A binder for this site had to cover a mixed surface, in which the hydrophobic and hydroxyl-bearing side chains of a β-sheet lay between charged helices and an acidic loop. The problem was to bury the nonpolar parts without stranding the polar ones. The target was ribosome-binding factor A from Bacteroidota, and the binder was an 88-residue helical minibinder. All structures and effects described here came from computation, and none was measured.

Target sequence: METRRQQKMQVLIKEEMSKFLQREGSNYYGTQFVTVTDVRITPDMHLCRIYVSVFNVATPQQTVDRLNAHIKDIRKRFGNIMRGDLRIIPELEFILDDTLDNVFKLEQLLNDLK

Starting binder sequence: QESSFRYDLRMFKKFLLESKDEEEASELVLFFLRFVAKELIEAAKNPEKNKELIKYLIRLFKALKKYLKNKDEESADEIIRIVKEFLQ

In silico complex, binder last:
Amino acid sequence: METRRQQKMQVLIKEEMSKFLQREGSNYYGTQFVTVTDVRITPDMHLCRIYVSVFNVATPQQTVDRLNAHIKDIRKRFGNIMRGDLRIIPELEFILDDTLDNVFKLEQLLNDLK
Amino acid sequence: QESSFRYDLRMFKKFLLESKDEEEASELVLFFLRFVAKELIEAAKNPEKNKELIKYLIRLFKALKKYLKNKDEESADEIIRIVKEFLQ
């Protein structure tokens, strides 16, 4: 079970990483529509996994691989943004989110409410 | 000091208006449907806090689904109107 500190940090990082990619993402992957869909931080706060979805590229994993290839630069730049809110900046890892699970769950919930 | 969701809506609108054909528009709408579904499930975790956002997201989710079914200009125009309403 996640602590309140983990939950609050995940919300903050999701918002700030979304903004970071909106401003700087083109430096890594050019012009693409990329959304941050989820953020999960480990209980010890040392690793933060950033889940992203990528629109209309043949190999969306390639976009994620480009982000991870530059992870030290991204962590440095993102860490500068976050230093007022985080005492320790976690290691980062980008992970491709290509699942439809949430769509299925939501469709079932809405259909059950008929 | 703009929320990331407003930016995501603005980018979605841009890509939809610039889509070249029905196939590209459908792929974009499916992509964004996944995102909206996640946002709605997360918002529903705090329903009293997110009541108006949940109503909006349900309306948007349904409009996106309608487009995937009908694939016509009327359904696309409805999505655009819903997005513009939020961005006002």

Each design was made from the best one so far, the incumbent, and compared with it. Replacements always refer to the binder.

The first design, R34L, was predicted to bind far less strongly than the starting sequence. Arg34, on the binder's second helix, had rested against target Leu100 and Val103. Leucine might have seemed suited to those nonpolar neighbours, but the complex could no longer be placed with confidence.

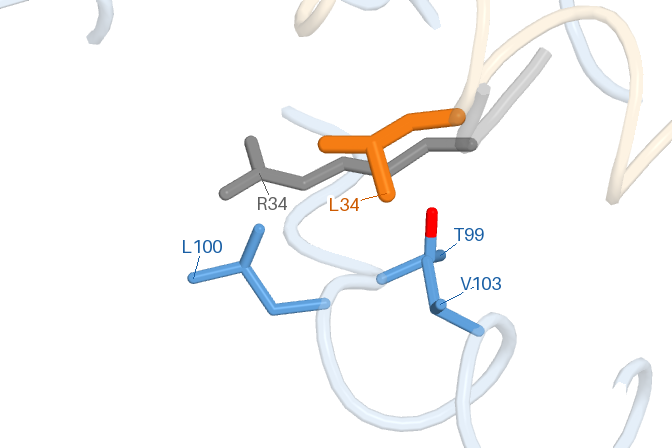
R34L near target Thr99, Leu100 and Val103, with the old side chain gray, the new one orange and target residues blue. These views use one predicted model apiece and draw its polar contacts as dashes; the discussion ignores those that don't recur across predictions.

F12Q and F31L were assessed together, and predicted binding was far weaker than the incumbent's. Both phenylalanines had touched target Phe33, and binder Phe31 also covered the sheet at Thr35, Ser53, Val54 and Phe55. No reliable arrangement emerged. Lost aromatic packing was a plausible cause, though neither replacement was tested alone.

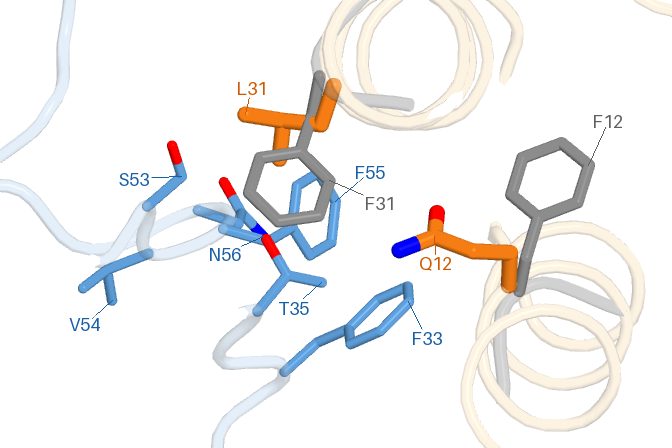
F12Q and F31L laid onto the earlier pose, near target Phe33, Thr35 and Phe55.

Modelled binding by the R34E design trailed the incumbent's, again without a trustworthy pose. The replacement reversed the charge near target Asp97 and Asp98, which might have repelled glutamate.

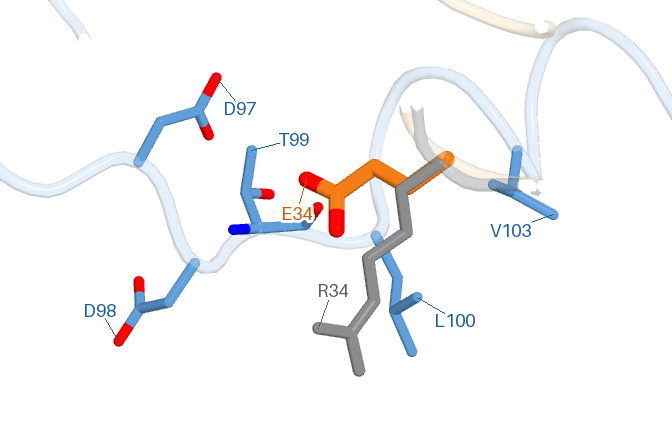
R34E laid onto the earlier pose, near target Asp97, Asp98 and Leu100.

For R34K, expected binding was on par with the incumbent's. Lysine kept arginine's contacts with target Leu100 and Val103, suggesting that a long, positively charged side chain was what suited this position. Arginine was retained.

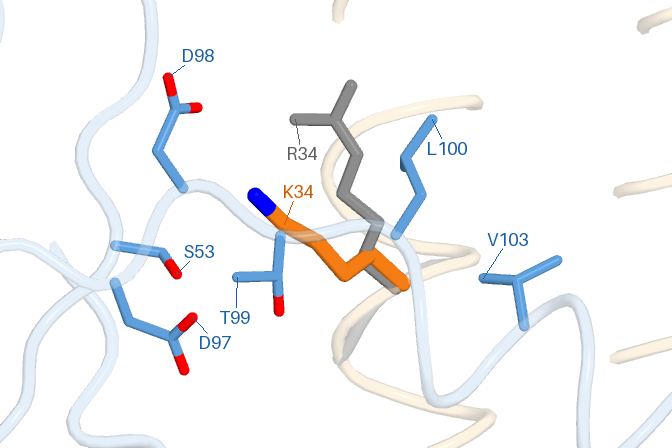
R34K near target Asp97, Asp98, Leu100 and Val103.

The design with S3E and D8N was predicted to bind far more strongly, and it became the incumbent. Both positions, on the binder's first helix, had only grazed the target. Glu3 now formed salt bridges with target Lys19 and Arg23, while the neutral Asn8 hydrogen-bonded to target Gln22 and lay against Phe33. Binder Arg34 also left target Leu100 and Val103 and hydrogen-bonded to Ser53. The gain could not be divided between the replacements.

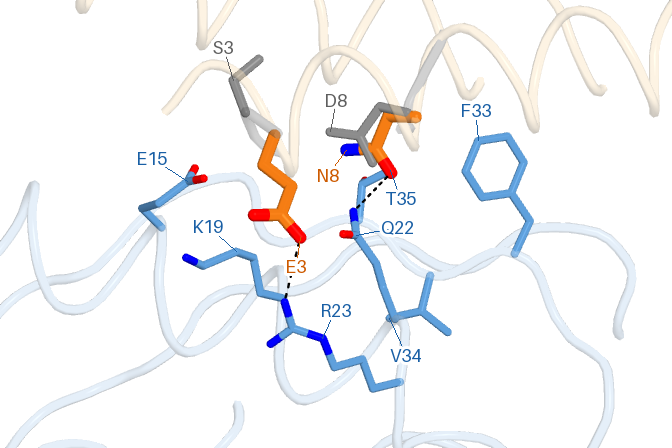
S3E and D8N near target Lys19, Gln22, Arg23 and Phe33.

K38S was assessed next, and its predicted binding was stronger, making it the incumbent. Binder Lys38, on the second helix, had formed a salt bridge with target Asp38 but also sat close to the like charge of target Arg40. Serine hydrogen-bonded to the backbone of target Thr37. That bond and the relief of repulsion apparently outweighed the lost salt bridge.

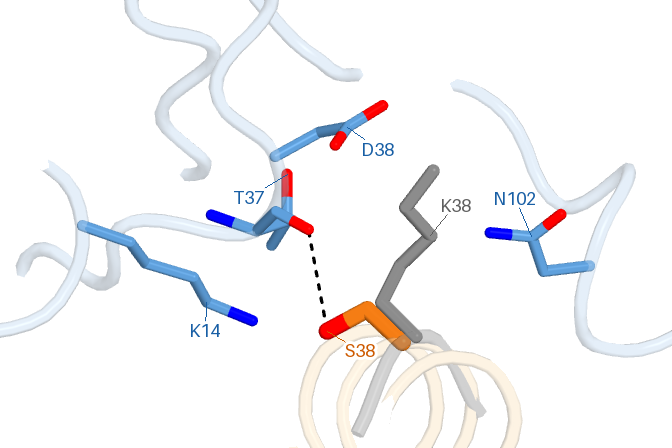
K38S near target Lys14, Thr37 and Asp38.

With S4G and E42D, computed binding fell far below the incumbent's. Binder Ser4 had hydrogen-bonded to target Glu15 and Gln22, whereas glycine merely brushed Ser18 and Lys19. On the second helix, Glu42 had scarcely reached target Val11, and Asp42 gained a salt bridge with target Lys14. However, binder Gln1, Asn8 and Arg34 lost hydrogen bonds, which suggested a wider disturbance.

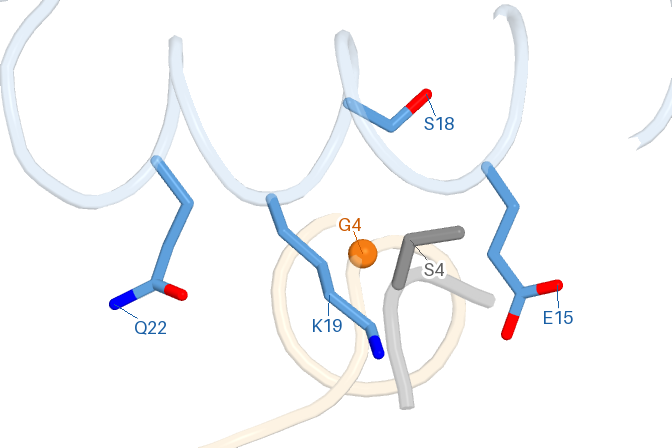
S4G near target Glu15, Ser18, Lys19 and Gln22.

For F31E with F32M, much weaker binding was expected. The binder's adjacent rings had both contacted target Phe33, and without them the pose was uncertain. Burying a carboxylate against the sheet would likely be costly, although the methionine might also have contributed.

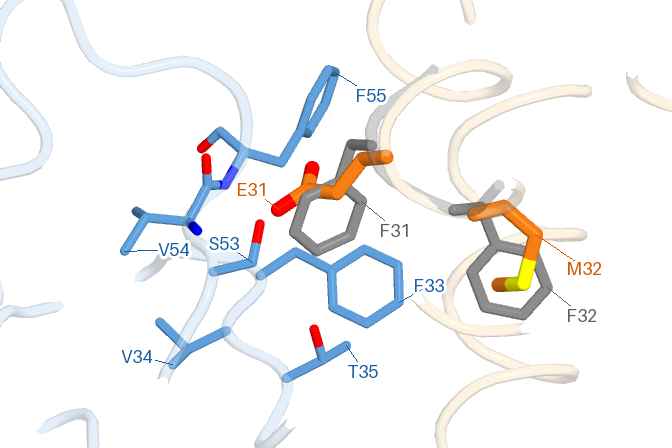
F31E and F32M laid onto the earlier pose, near target Phe33, Ser53 and Phe55.

S4G on its own was predicted to bind less strongly than the incumbent. Glycine kept a backbone hydrogen bond to target Gln22 but lost serine's bonds to Glu15, and its flexibility may have loosened the helix. The decline was smaller than when E42D accompanied it.

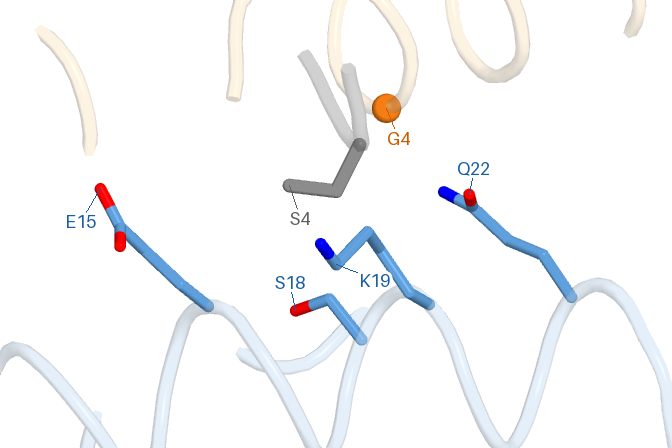
S4G alone, near target Glu15 and Gln22.

Q1N and F35W were assessed as a pair, and predicted binding was weaker. At the binder's N-terminus, asparagine still touched target Glu15 but lost glutamine's backbone hydrogen bond, and binder Ser4 lost its bonds to the same residue. On the second helix, tryptophan lay on target Thr35 as phenylalanine had, finding no new partner for its extra bulk.

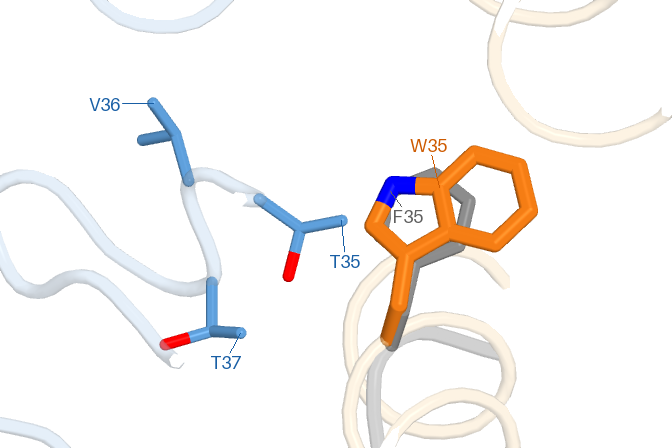
F35W near target Thr35, Val36 and Thr37.

Modelled binding with F31H and L40A surpassed the incumbent's, and both replacements were carried forward. His31 kept phenylalanine's footprint on the sheet and added hydrogen bonds to target Ser53 and the backbone of Phe33. A flat ring with polar nitrogens seemed well matched to this partly polar patch. Binder Ala40 still touched target Leu106, as leucine had, and Ser4 traded its bonds to target Glu15 for another to Gln22. Histidine offered the clearer explanation, but its effect was not isolated.

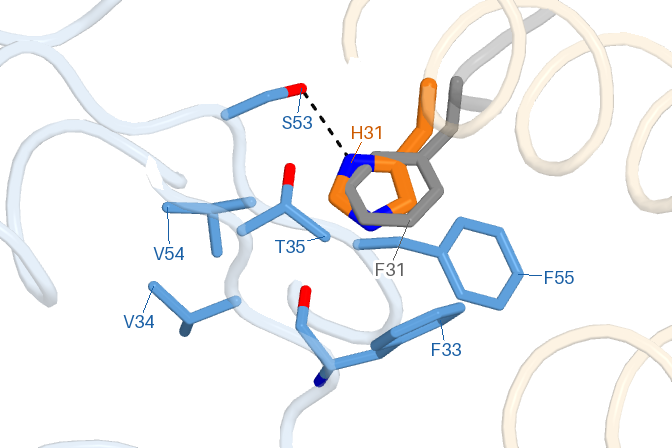
F31H near target Phe33, Thr35, Ser53 and Phe55.

For L33I with S38A, expected binding was about equal to the incumbent's, so neither was kept. Binder Ile33 met target Val103 just as leucine had. Ala38 stayed against target Thr37 but gave up serine's hydrogen bonds to that residue's backbone and to Lys14. This hinted that the earlier benefit at position 38 came more from removing lysine than from adding a hydroxyl.

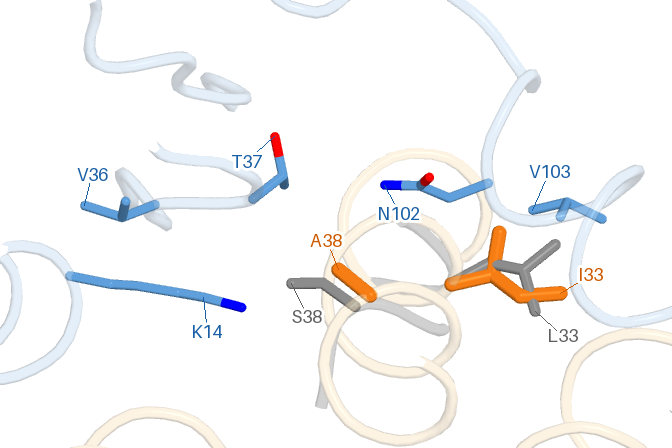
L33I and S38A near target Lys14, Thr37 and Val103.

The design with M11F and F12M was predicted to bind less strongly. Both first-helix positions had contacted target Phe33. The new Phe11 also reached target Phe55, but Met12 made no lasting contact, and binder Phe15 slipped off target Phe33. Shifting the ring along the helix seemed to disrupt this aromatic cluster.

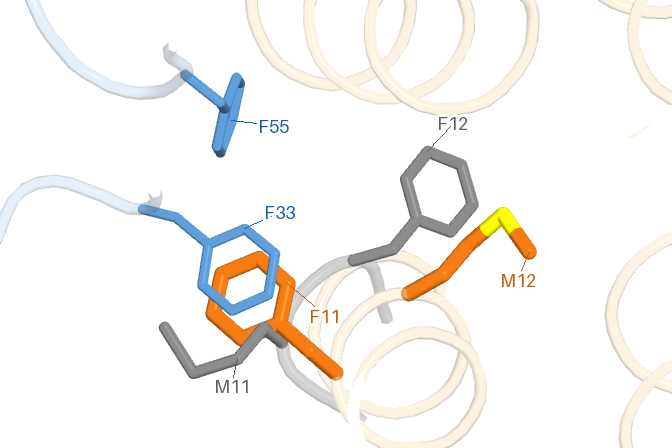
M11F and F12M near target Phe33 and Phe55.

Q1K was assessed alone, and predicted binding matched the incumbent's. Lysine kept glutamine's packing and backbone hydrogen bond with target Glu15, but its charge yielded no salt bridge. Glutamine stayed.

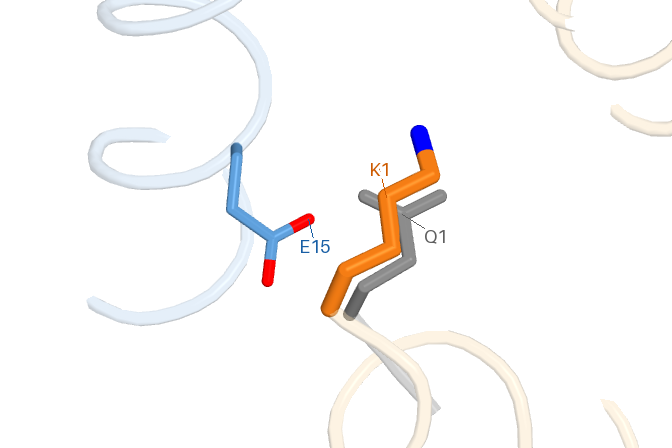
Q1K near target Glu15.

Computed binding with Q1I and H31W lagged far behind the incumbent's. Ile1 kept the backbone hydrogen bond to target Glu15 but lost the packing there. Trp31 covered the same sheet residues as histidine and still bonded to target Ser53, yet lost the bond to the backbone of Phe33. Binder Phe12 also lost contact with target Phe33, so the larger ring may have crowded the cluster.

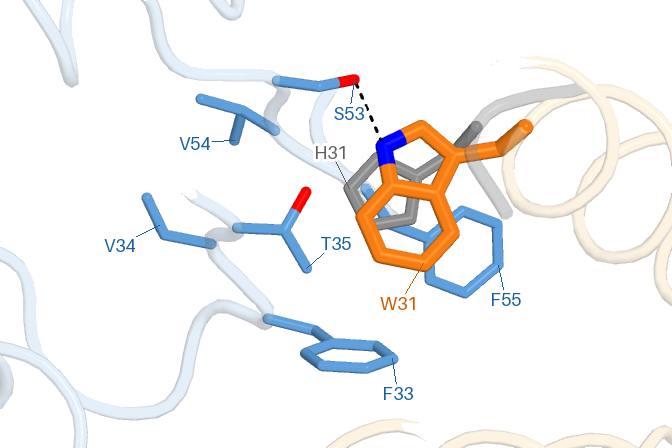
H31W near target Phe33, Ser53 and Phe55.

For S4N with M11L, we expected binding like the incumbent's, which remained in place. Asn4 hydrogen-bonded to target Glu15 instead of Gln22, and binder Leu11 took over methionine's contact with target Phe33. Binder Asn8 lost its bond to target Gln22, but the exchanges appeared to balance.

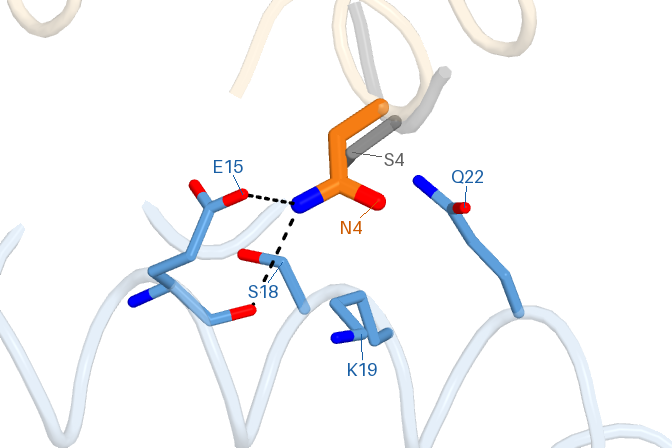
S4N near target Glu15 and Gln22.

The design with F12Y and F35N was expected to bind less strongly. Tyr12 preserved the ring contact with target Phe33, whereas binder Asn35 hardly reached target Thr35, which phenylalanine had covered. Lost packing there was the more visible explanation, though a cost from tyrosine's hydroxyl could not be excluded.

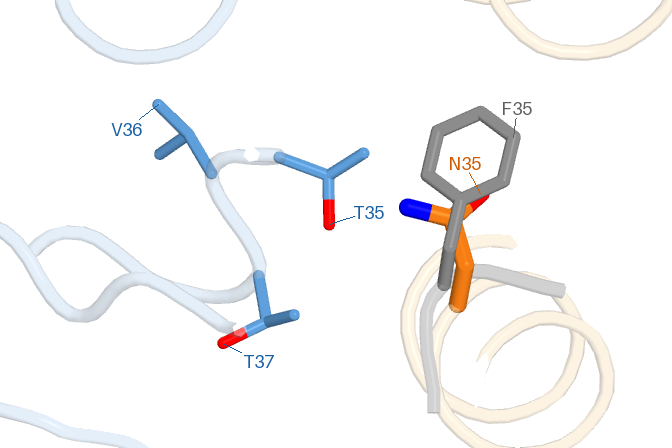
F35N near target Thr35 and Val36.

M11W and R34L were assessed together, and predicted binding was far weaker. Binder Trp11 added target Thr31 to methionine's contact with Phe33. In the incumbent, Arg34 lay against target Asp97 and Asp98 and hydrogen-bonded to Ser53 and the backbone of Asp98 and Thr99. Leucine could make none of those bonds and only skimmed the loop, consistent with its earlier result alone.

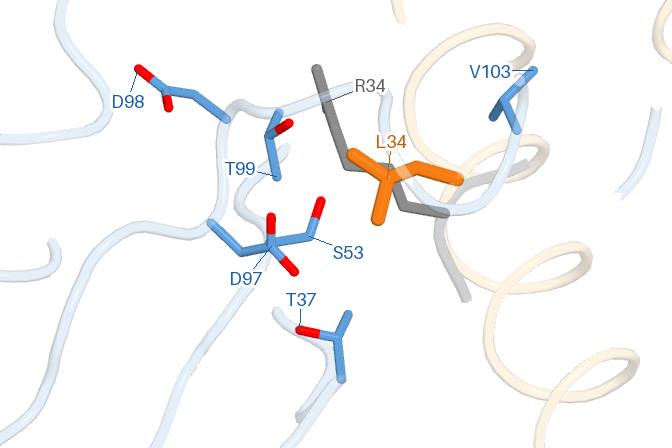
R34L near target Ser53, Asp97, Asp98 and Thr99.

Modelled binding with Y7F and R34M fell short of the incumbent's. On the first helix, Phe7 lay against target Gln22 as tyrosine had. Met34 retained contact with target Asp97 and Asp98 but lost arginine's hydrogen bonds, and binder His31 lost its bond to the backbone of target Phe33. Length without charge seemed insufficient at position 34, although Y7F was not tested separately.

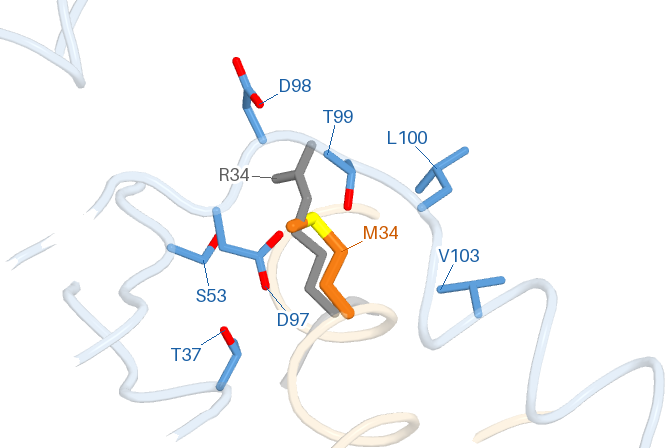
R34M near target Ser53, Asp97, Asp98 and Thr99.

The best design overall carried S3E, D8N, F31H, K38S and L40A. It had a confidently modelled interface and was predicted to bind far more strongly than the starting sequence.

Final binder sequence: QEESFRYNLRMFKKFLLESKDEEEASELVLHFLRFVASEAIEAAKNPEKNKELIKYLIRLFKALKKYLKNKDEESADEIIRIVKEFLQ

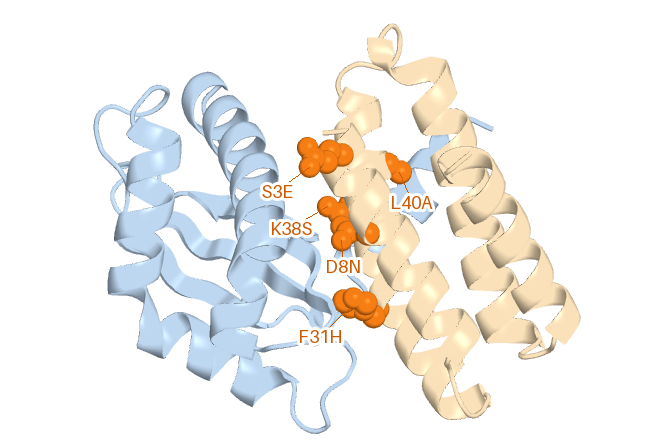
The final complex, with the target pale blue, the binder pale orange and side chains that differ from the start as orange spheres.

The predictions favored an aromatic cluster around target Phe33 and Phe55, built from binder Phe12, Phe15 and Phe32 with help from Met11 and Leu28, and flanked by Phe35 on target Thr35. At binder position 31 they favored a modest ring, ideally histidine, able to hydrogen-bond to the sheet. Designs with leucine, glutamate or tryptophan there did poorly, always alongside another replacement. Position 34 called for a long, positive side chain beside the target's acidic loop, with hydrophobic or acidic residues to be avoided. Position 38 was better small and neutral than lysine.

On the first helix, the predictions favored Glu3 with Asn8, although the Glu3 salt bridges did not persist in the final model, and a small polar residue rather than glycine at position 4, facing target Glu15 and Gln22. Binder Leu33, Ala37, Ala40, Ile41, Ile58 and Phe61 supplied nonpolar cover for the target helix bearing Val103, Leu106 and Leu110, though this patch was little explored. Added bulk at binder positions 11, 31 and 35 never came with a predicted gain.